Target, a flavodoxin family protein from Actinomycetota: MRAVVIYESLTGNTRKVADLVAAGLTEAGHPTVACPVTMIDYAALHEAELVVVGGWTDGLFFVAQRPGRLGRLKKIPAIAGKRALCYATYALDAGRVLEKLIAVVESKGAVVEGGMTIRRDRLEQGAADLVDRVLANVVSA

Starting binder, a nanobody (VHH) of 115 residues: QVQLQESGGGLVQPGGSLRLSCAASGSVSSILVMGWYRQPPGKQREWVATILRDGGTDYADSVKGRFAISRDNAKNTVYLQMNDLKPEDTAVYYCNAKMPYDGSWGQGTQVTVSS

Predicted structure:
């Protein structure tokens, strides 16, 4: 299976997860590239069967958490019929960021299979869990 | 685990209406997003509508203004009101629920729009 990780990242946390997921899937025999949403690899995206979309949490701990730079994520091209998963990185509390990110990716026509939140002090474990999720549930399905 | 049961499909003339229901059971508190997809004959499954926990909704361009998604939290049930149906709306309609790390699909309900 071919996959693409498209991410929006402010301080590098979401990018680190994207790079680890791409490496983990590639090592498992599923060629995967990671690219920022501002420089999408359209050839890879065209060939991909799975799109992983990563965002970060913006907002104060108690107030109105939202996907960071959502306007950039809304510029992801139409990906109708492709399967997708989402992840959102956060520091303290992700709030409802993950479900908002999922909704944006669905609006691009993707079949979104689910997603997860990943705290910034657990990026390696979060990426490994996401890779395991893909291998167990999305690829083997 | 979340189980989903669709109902309400059938045969309808162009311009008619149907209301689909999707009852969720099991670990329903884990559901992040619910929605509807459809698979037209010989085509890939495509997104139709989404409802978030906060009540926010969104629709595919092809159904905007004709379809309305809603939820009854007391019954753990999501509905799709389909109005002004057209032959191109013919498909198997699937309810979907997204959870952390997972997703669940209903069995599908057939909607046929034909004279």
């Amino acid at each position: 299976m071919r996959a693409v990780v498209i991410y929006e990242s402010l301080t590098g946390n979401t990018r680190k997860v994207a790079d680890l997921v791409a490496a983990g899937l590639t090592e498992a025999g599923h060629p995967t590239v990671a690219c920022p949403v501002t420089m999408i690899d359209y050839a890879a995206l065209h060939e991909a069967e799975l799109v992983v979309v990563g965002g970060w949490t913006d907002g104060l701990f108690f107030v109105a958490q939202r996907p960071g730079r959502l306007g950039r994520l809304k510029k992801i091209p139409a990906i109708a019929g492709k399967r997708a998963l989402c992840y959102a990185t956060y520091a303290l509390d992700a709030g409802r960021v993950l479900e908002k990110l999922i909704a944006v990716v669905e609006s691009k026509g993707a079949v979104v299979e689910g997603g997860m939140t990943i705290r910034r002090d657990r990026l390696e474990q979060g990426a490994a869990d996401l890779v395991d999720r893909v291998l167990a549930n999305v690829v083997s399905a | 685990q979340v189980q989903l049961q669709e109902s309400g499909g059938g045969l309808v003339q162009p311009g008619g209406s149907l209301r689909l229901s999707c009852a969720a059971s099991g670990s329903v508190s884990s559901i992040l997003v619910m929605g509807w997809y459809r698979q037209p004959p010989g085509k890939q499954r495509e997104w139709v509508a989404t409802i978030l926990r906060d009540g926010g909704t969104d629709y595919a361009d092809s159904v905007k203004g004709r379809f309305a998604i809603s939820r009854d939290n007391a019954k753990n049930t999501v509905y799709l009101q389909m109005n002004d149906l057209k032959p191109e709306d013919t498909a198997v309609y699937y309810c979907n629920a997204k959870m952390p790390y997972d997703g669940s699909w209903g069995q599908g309900t057939q909607v046929t729009v034909s004279s």

Residues are numbered sequentially along each chain, not by an antibody scheme. Every structure and outcome here came from prediction, and none from experiment.

The site on the target took in a helical face bearing Leu98, Glu99, Ile102, Ala103, Glu106 and Ser107, the loop after it, and a strand from Gly115 to Thr117. Arg96, Asp129 and Arg133 lay at its margins.

In the starting model, the binder's CDR1 and CDR2 loops lay along that helix, while CDR3 reached the strand. The target's Glu106 was met by the binder's Tyr37, Trp47, Thr50 and Lys98. Each mutant was compared with the working design, meaning the best binder up to that point.

## Mutant 1: Leu32 to Arg

Carrying Leu32 to Arg in CDR1, the binder was predicted to bind far worse than the working design, which was still the starting sequence. The leucine had rested against the target's Leu98, one hydrophobic side chain on another. With arginine, the binder could not be placed reliably, so there were no new contacts to read. A long, charged side chain probably made a poor partner for that nonpolar spot.

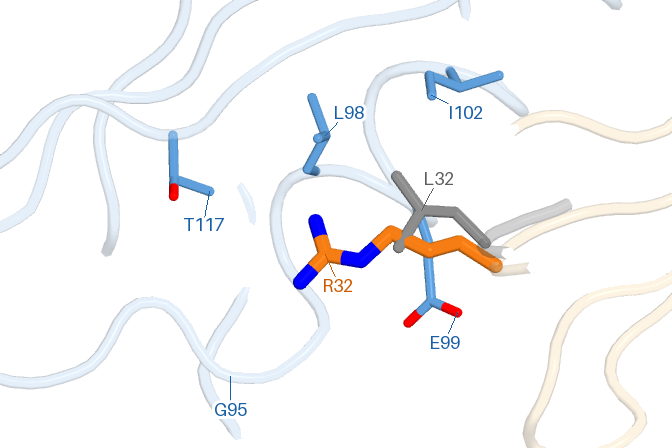
Leu32 to Arg near the target's Leu98, Glu99 and Ile102, with the old side chain in gray, the new one in orange and target residues in blue. Dashes in these pictures mark polar contacts in a single prediction; only those that persist from model to model count as bonds in the text.

## Mutant 2: Arg53 to Lys

Predicted affinity for the target after Arg53 to Lys, in CDR2, was greatly reduced. The arginine had formed a salt bridge with the target's Glu99 while lying against the target's Arg96, despite their like charges. The mutant gave no trustworthy pose. Lysine keeps the charge but lacks the broad, flat guanidinium group, which may have been needed to engage both neighbours.

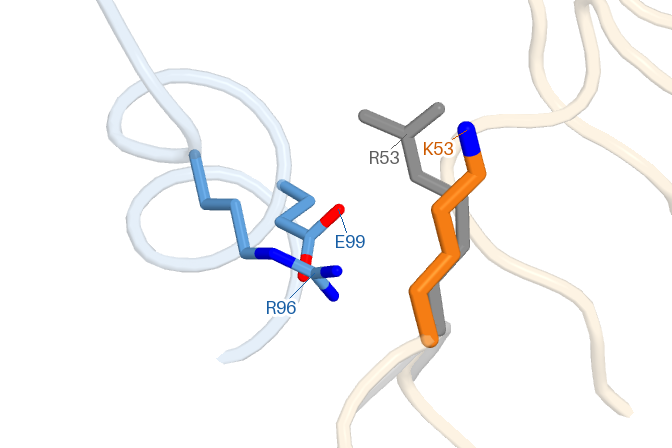
Arg53 to Lys, shown with the target's Arg96 and Glu99.

## Mutant 3: Pro100 to Glu

Pro100 to Glu, in the binder's CDR3, sent predicted binding up relative to the working design. The proline had only grazed the target's Gly115. Glutamate lay against the target's Leu98 and Met116 and formed hydrogen bonds with both the backbone and the side chain of Thr117. A nearly idle position had gained a polar hold on the strand, the likely source of the improvement. Glu100 was carried forward.

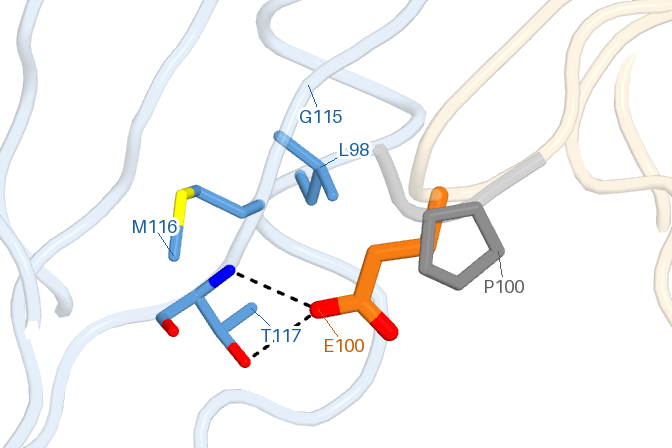
Pro100 to Glu, shown with the target's Leu98, Gly115, Met116 and Thr117.

## Mutant 4: Tyr101 to Gln

With Tyr101 swapped to Gln in CDR3, the binder was expected to bind worse than the working design. The tyrosine had leaned on the target's Met116 and made a hydrogen bond through its backbone to Arg133. Glutamine kept that bond and showed a backbone-to-backbone one with the target's Gly115, but lost the Met116 contact. Main-chain bonds apparently could not make up for an aromatic ring lying on methionine.

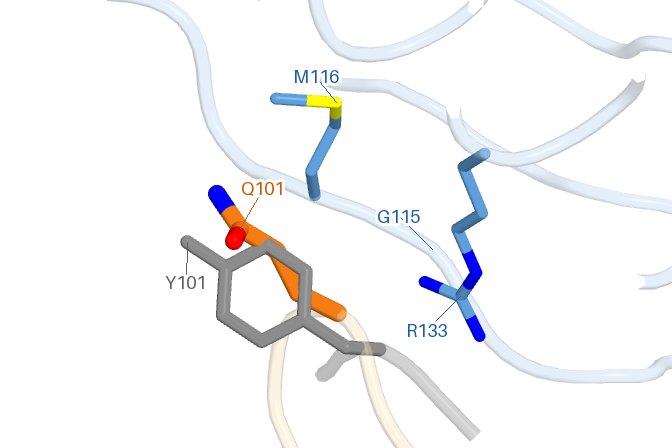
Tyr101 to Gln, shown with the target's Gly115, Met116 and Arg133.

## Mutant 5: Arg53 to Lys

Modelled affinity after Arg53 to Lys, now made alongside the binder's Glu100, was reduced. This time the complex could be read. Lysine touched the target's Arg96 but did not reproduce the arginine's salt bridge with Glu99. That suggested a positive charge helped here only if the side chain could deliver it to the carboxylate.

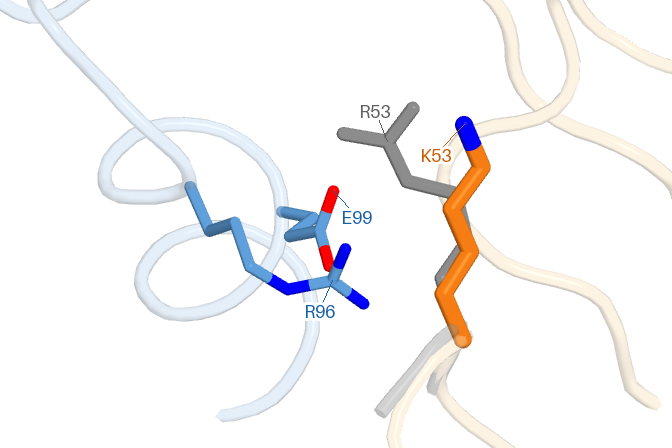
Arg53 to Lys in the Glu100 binder, shown with the target's Arg96 and Glu99.

## Mutant 6: Asp54 to Asn

Asp54 to Asn, in the binder's CDR2, brought computed binding down against the working design. Both side chains made only glancing contact with the target's Arg96, so the local contacts did not explain the result. Removing a negative charge near that arginine may have cost some longer-range attraction. Elsewhere, the backbone hydrogen bond from the binder's Tyr101 to the target's Arg133 disappeared.

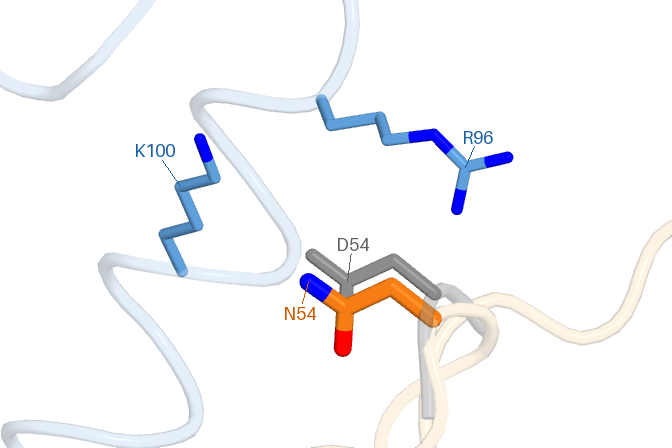
Asp54 to Asn, shown with the target's Arg96 and Lys100.

## Mutant 7: Thr50 to Asp

Carrying Thr50 to Asp in CDR2, the binder was predicted to bind far worse than the working design. The threonine had been hydrogen-bonded to the target's Glu106, and with aspartate no dependable complex emerged. The swap replaced a hydrogen-bond donor with a carboxylate close to another carboxylate, so repulsion was a plausible cause.

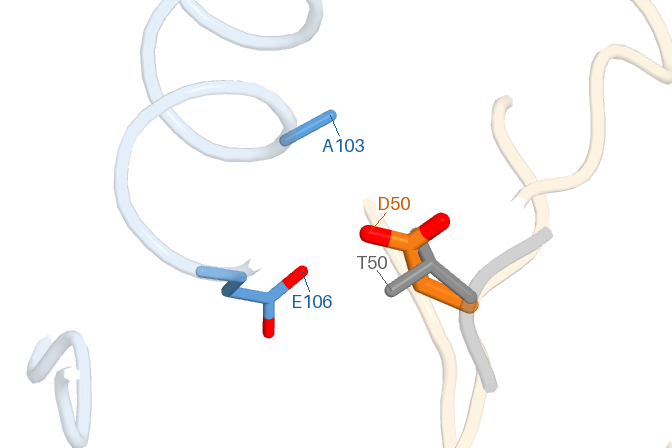
Thr50 to Asp, shown with the target's Ala103 and Glu106.

## Mutant 8: Thr50 to Arg

Predicted affinity for the target after Thr50 to Arg was improved. In place of threonine's hydrogen bond, arginine made a salt bridge with the target's Glu106. It also lay against Ala103 and donated hydrogen bonds to that residue's backbone and to Ser107. Opposite charge and a spread of donors seemed well suited to this oxygen-rich part of the helix.

The surroundings adjusted too. The binder's Trp47 gained a hydrogen bond to the target's Glu106, while its Val33 lost contact with the target's Ile102 and its Tyr37 lost a hydrogen bond to the backbone of the target's Ala110. Arg50 joined Glu100 in the working design.

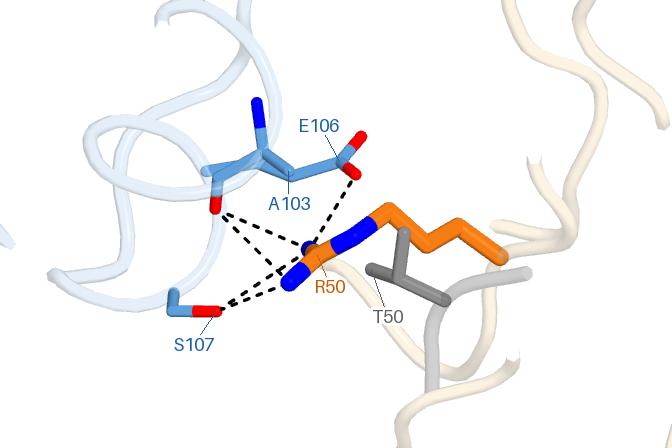
Thr50 to Arg, shown with the target's Ala103, Glu106 and Ser107.

## Mutant 9: Arg53 to Lys

Arg53 to Lys, on the binder holding Arg50 and Glu100, moved predicted binding down from the working design. Arginine had lain against the target's Arg96 and paired with Glu99, whereas lysine hardly reached either. The same swap had now fared poorly in three backgrounds, which pointed to arginine's length and shape mattering beyond its charge.

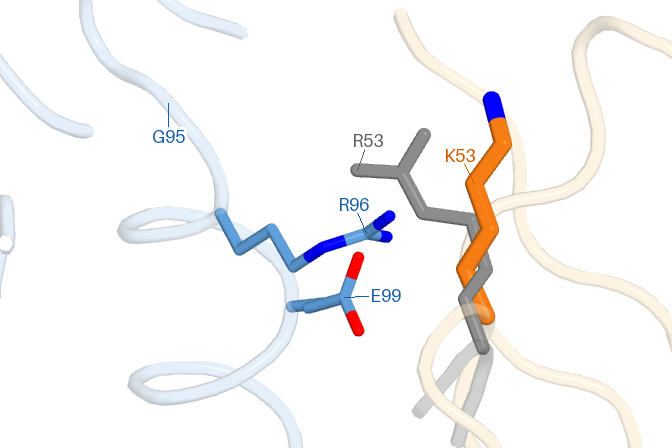
Arg53 to Lys in the Arg50 and Glu100 binder, shown with the target's Gly95, Arg96 and Glu99.

## Mutant 10: Gly103 to Phe

With Gly103 swapped to Phe in CDR3, the binder was expected to bind about as well as the working design. The glycine had skimmed the target's Glu113 and Arg133, and the new ring settled against Glu113. The binder's Arg53 gained a backbone hydrogen bond and closer contact with the target's Glu99, but its Glu100 sat less snugly on the target's Thr117. These changes may have cancelled, and a ring beside a charged residue probably offered little hydrophobic benefit. The glycine was kept.

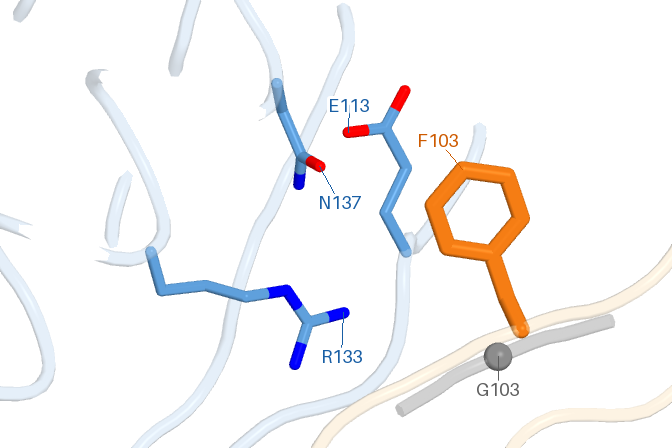
Gly103 to Phe, shown with the target's Glu113, Arg133 and Asn137.

## Mutant 11: Glu100 to Asp

Computed affinity for the target after Glu100 to Asp was improved. Aspartate, shorter by one methylene, gave up contact with the target's Leu98. It stayed against Met116 and Thr117 and kept the hydrogen bonds to the backbone and side chain of Thr117.

New contacts appeared elsewhere, with the binder's Leu32, Arg50 and Tyr101 meeting the target's Glu99, Glu106 and Asp129, respectively. Making the same bonds with a shorter, less flexible side chain may have let the whole binder seat more closely. Asp100 was carried forward with Arg50.

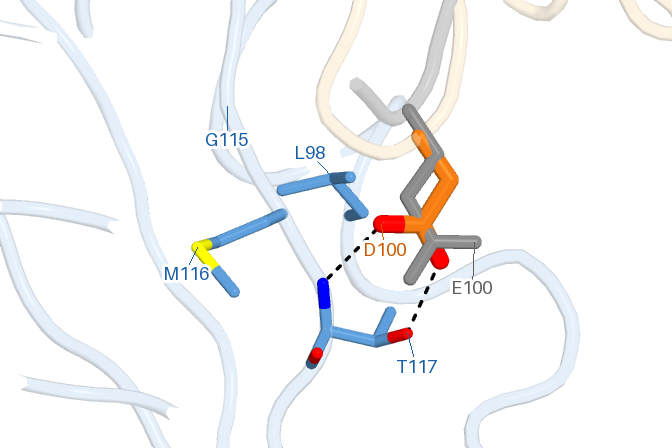
Glu100 to Asp, shown with the target's Leu98, Gly115, Met116 and Thr117.

## Mutant 12: Arg50 to Gln

Arg50 to Gln on the binder sent predicted binding far below that of the working design. Arginine had linked the target's Ala103, Glu106 and Ser107, and the glutamine mutant could not be positioned with any certainty. Glutamine can donate hydrogen bonds, but it is shorter and cannot form a salt bridge. Since neutral threonine had supported a complex earlier, lost charge was probably only part of the reason, and fit may also have mattered.

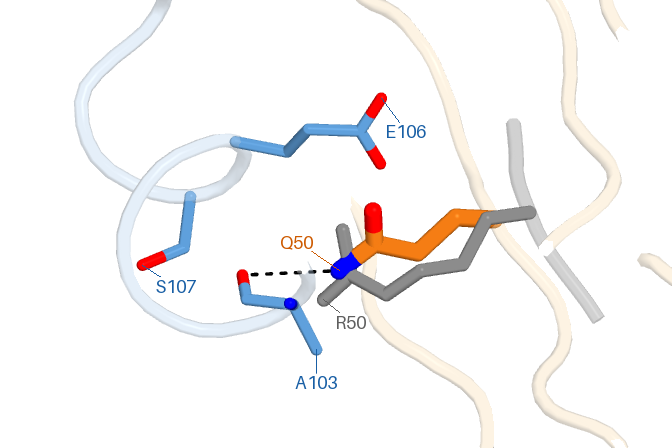
Arg50 to Gln, shown with the target's Ala103, Glu106 and Ser107.

## Mutant 13: Tyr101 to Glu

Carrying Tyr101 to Glu, the binder was modelled as binding far worse than the working design. The tyrosine had lain against the target's Met116, Asp129 and Arg133, with backbone hydrogen bonds to Gly115 and Arg133. No reliable arrangement was found for the mutant. Like glutamine, glutamate removed the ring, and it also brought negative charge toward the target's Asp129. That could explain the steeper fall, despite the positive Arg133 nearby.

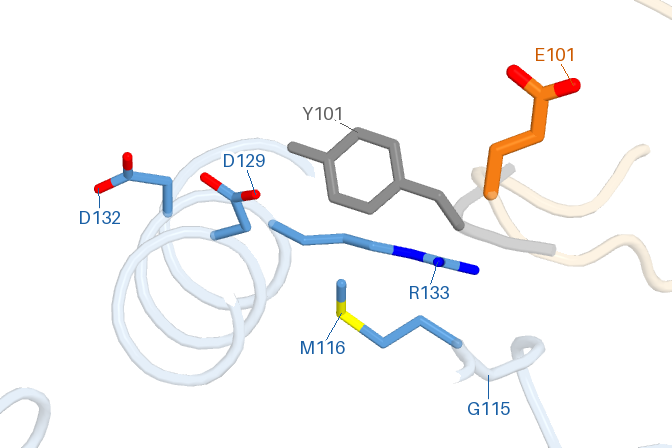
Tyr101 to Glu, shown with the target's Gly115, Met116, Asp129, Asp132 and Arg133.

## Mutant 14: Leu52 to Phe

Expected affinity after Leu52 to Phe, in CDR2, was reduced. Leucine had touched the target's Ala103, and phenylalanine reached both Ala103 and Glu99. The binder's Asp54 also gained a salt bridge with the target's Arg96, and its Arg53 no longer sat close to that like charge.

Against these apparent gains, the binder's Leu32 lost contact with the target's Glu99, and its Arg50 lay less closely on the target's Glu106. The contacts gave no clear explanation, though the larger ring may have nudged its neighbours out of place. Leucine stayed.

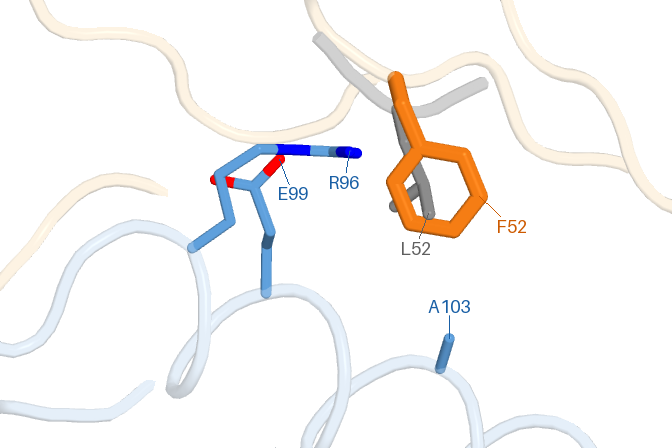
Leu52 to Phe, shown with the target's Arg96, Glu99 and Ala103.

## Mutant 15: Asp100 to Tyr

Asp100 to Tyr on the binder took predicted binding down relative to the working design. Tyrosine lay against the target's Leu98 and Met116 but made none of aspartate's hydrogen bonds to Thr117. The binder's Leu32 and Arg50 loosened from the target's Glu99 and Glu106, and its Tyr37 lost a hydrogen bond to the backbone of the target's Val112. Taken with proline and glutamate, this suggested that bonding to Thr117 was worth more here than added bulk.

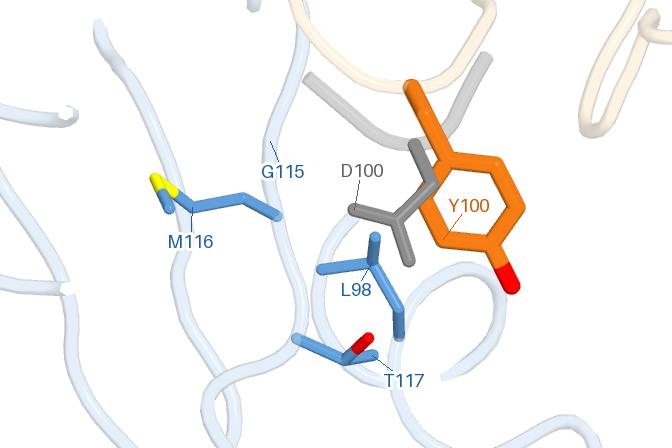
Asp100 to Tyr, shown with the target's Leu98, Gly115, Met116 and Thr117.

## The final design and its target

The best design overall was mutant 11, which differed from the start by Thr50 to Arg and Pro100 to Asp. It was predicted to bind far better than the starting nanobody, and its interface was modelled with confidence.

Final binder: QVQLQESGGGLVQPGGSLRLSCAASGSVSSILVMGWYRQPPGKQREWVARILRDGGTDYADSVKGRFAISRDNAKNTVYLQMNDLKPEDTAVYYCNAKMDYDGSWGQGTQVTVSS

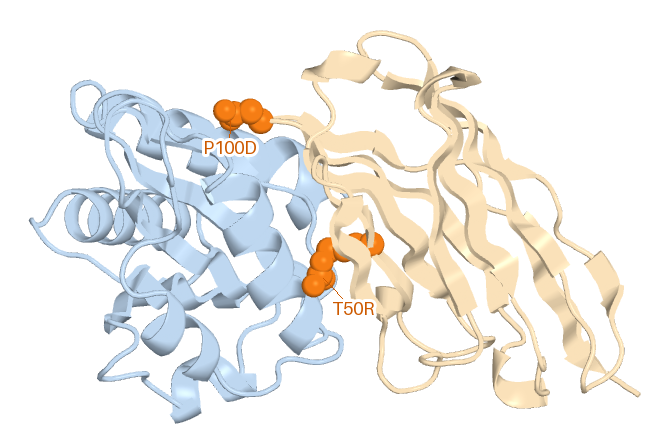
The whole final complex, with the target in pale blue, the binder in pale orange and the side chains that differ from the start as orange spheres.

Along the target's helix, the predictions favored arginine at binder position 50, pairing with Glu106 and bonding to Ala103 and Ser107. They also favored arginine at binder position 53 to reach the target's Glu99. Nearby, they preferred the binder's leucines at 32 and 52, against the target's Leu98 and Ala103, and its aspartate at 54, near the target's Arg96.

At the target's strand, the predictions favored a short carboxylate at binder position 100 to hydrogen-bond with Thr117, followed by tyrosine at 101 to cover Met116. The binder's Tyr37, Trp47 and Lys98 also engaged the target's Glu106, and its Trp105 met the target's Val111, but these were never varied.

The swaps to avoid, by these predictions, were acids at binder positions 50 and 101, glutamine at either, arginine at 32, lysine at 53 and asparagine at 54. Added aromatic rings were disfavored at 52 and 100 and brought no clear gain at 103. Overall, the models favored side chains whose length and shape matched a specific partner on the target, and extra contact alone was not enough.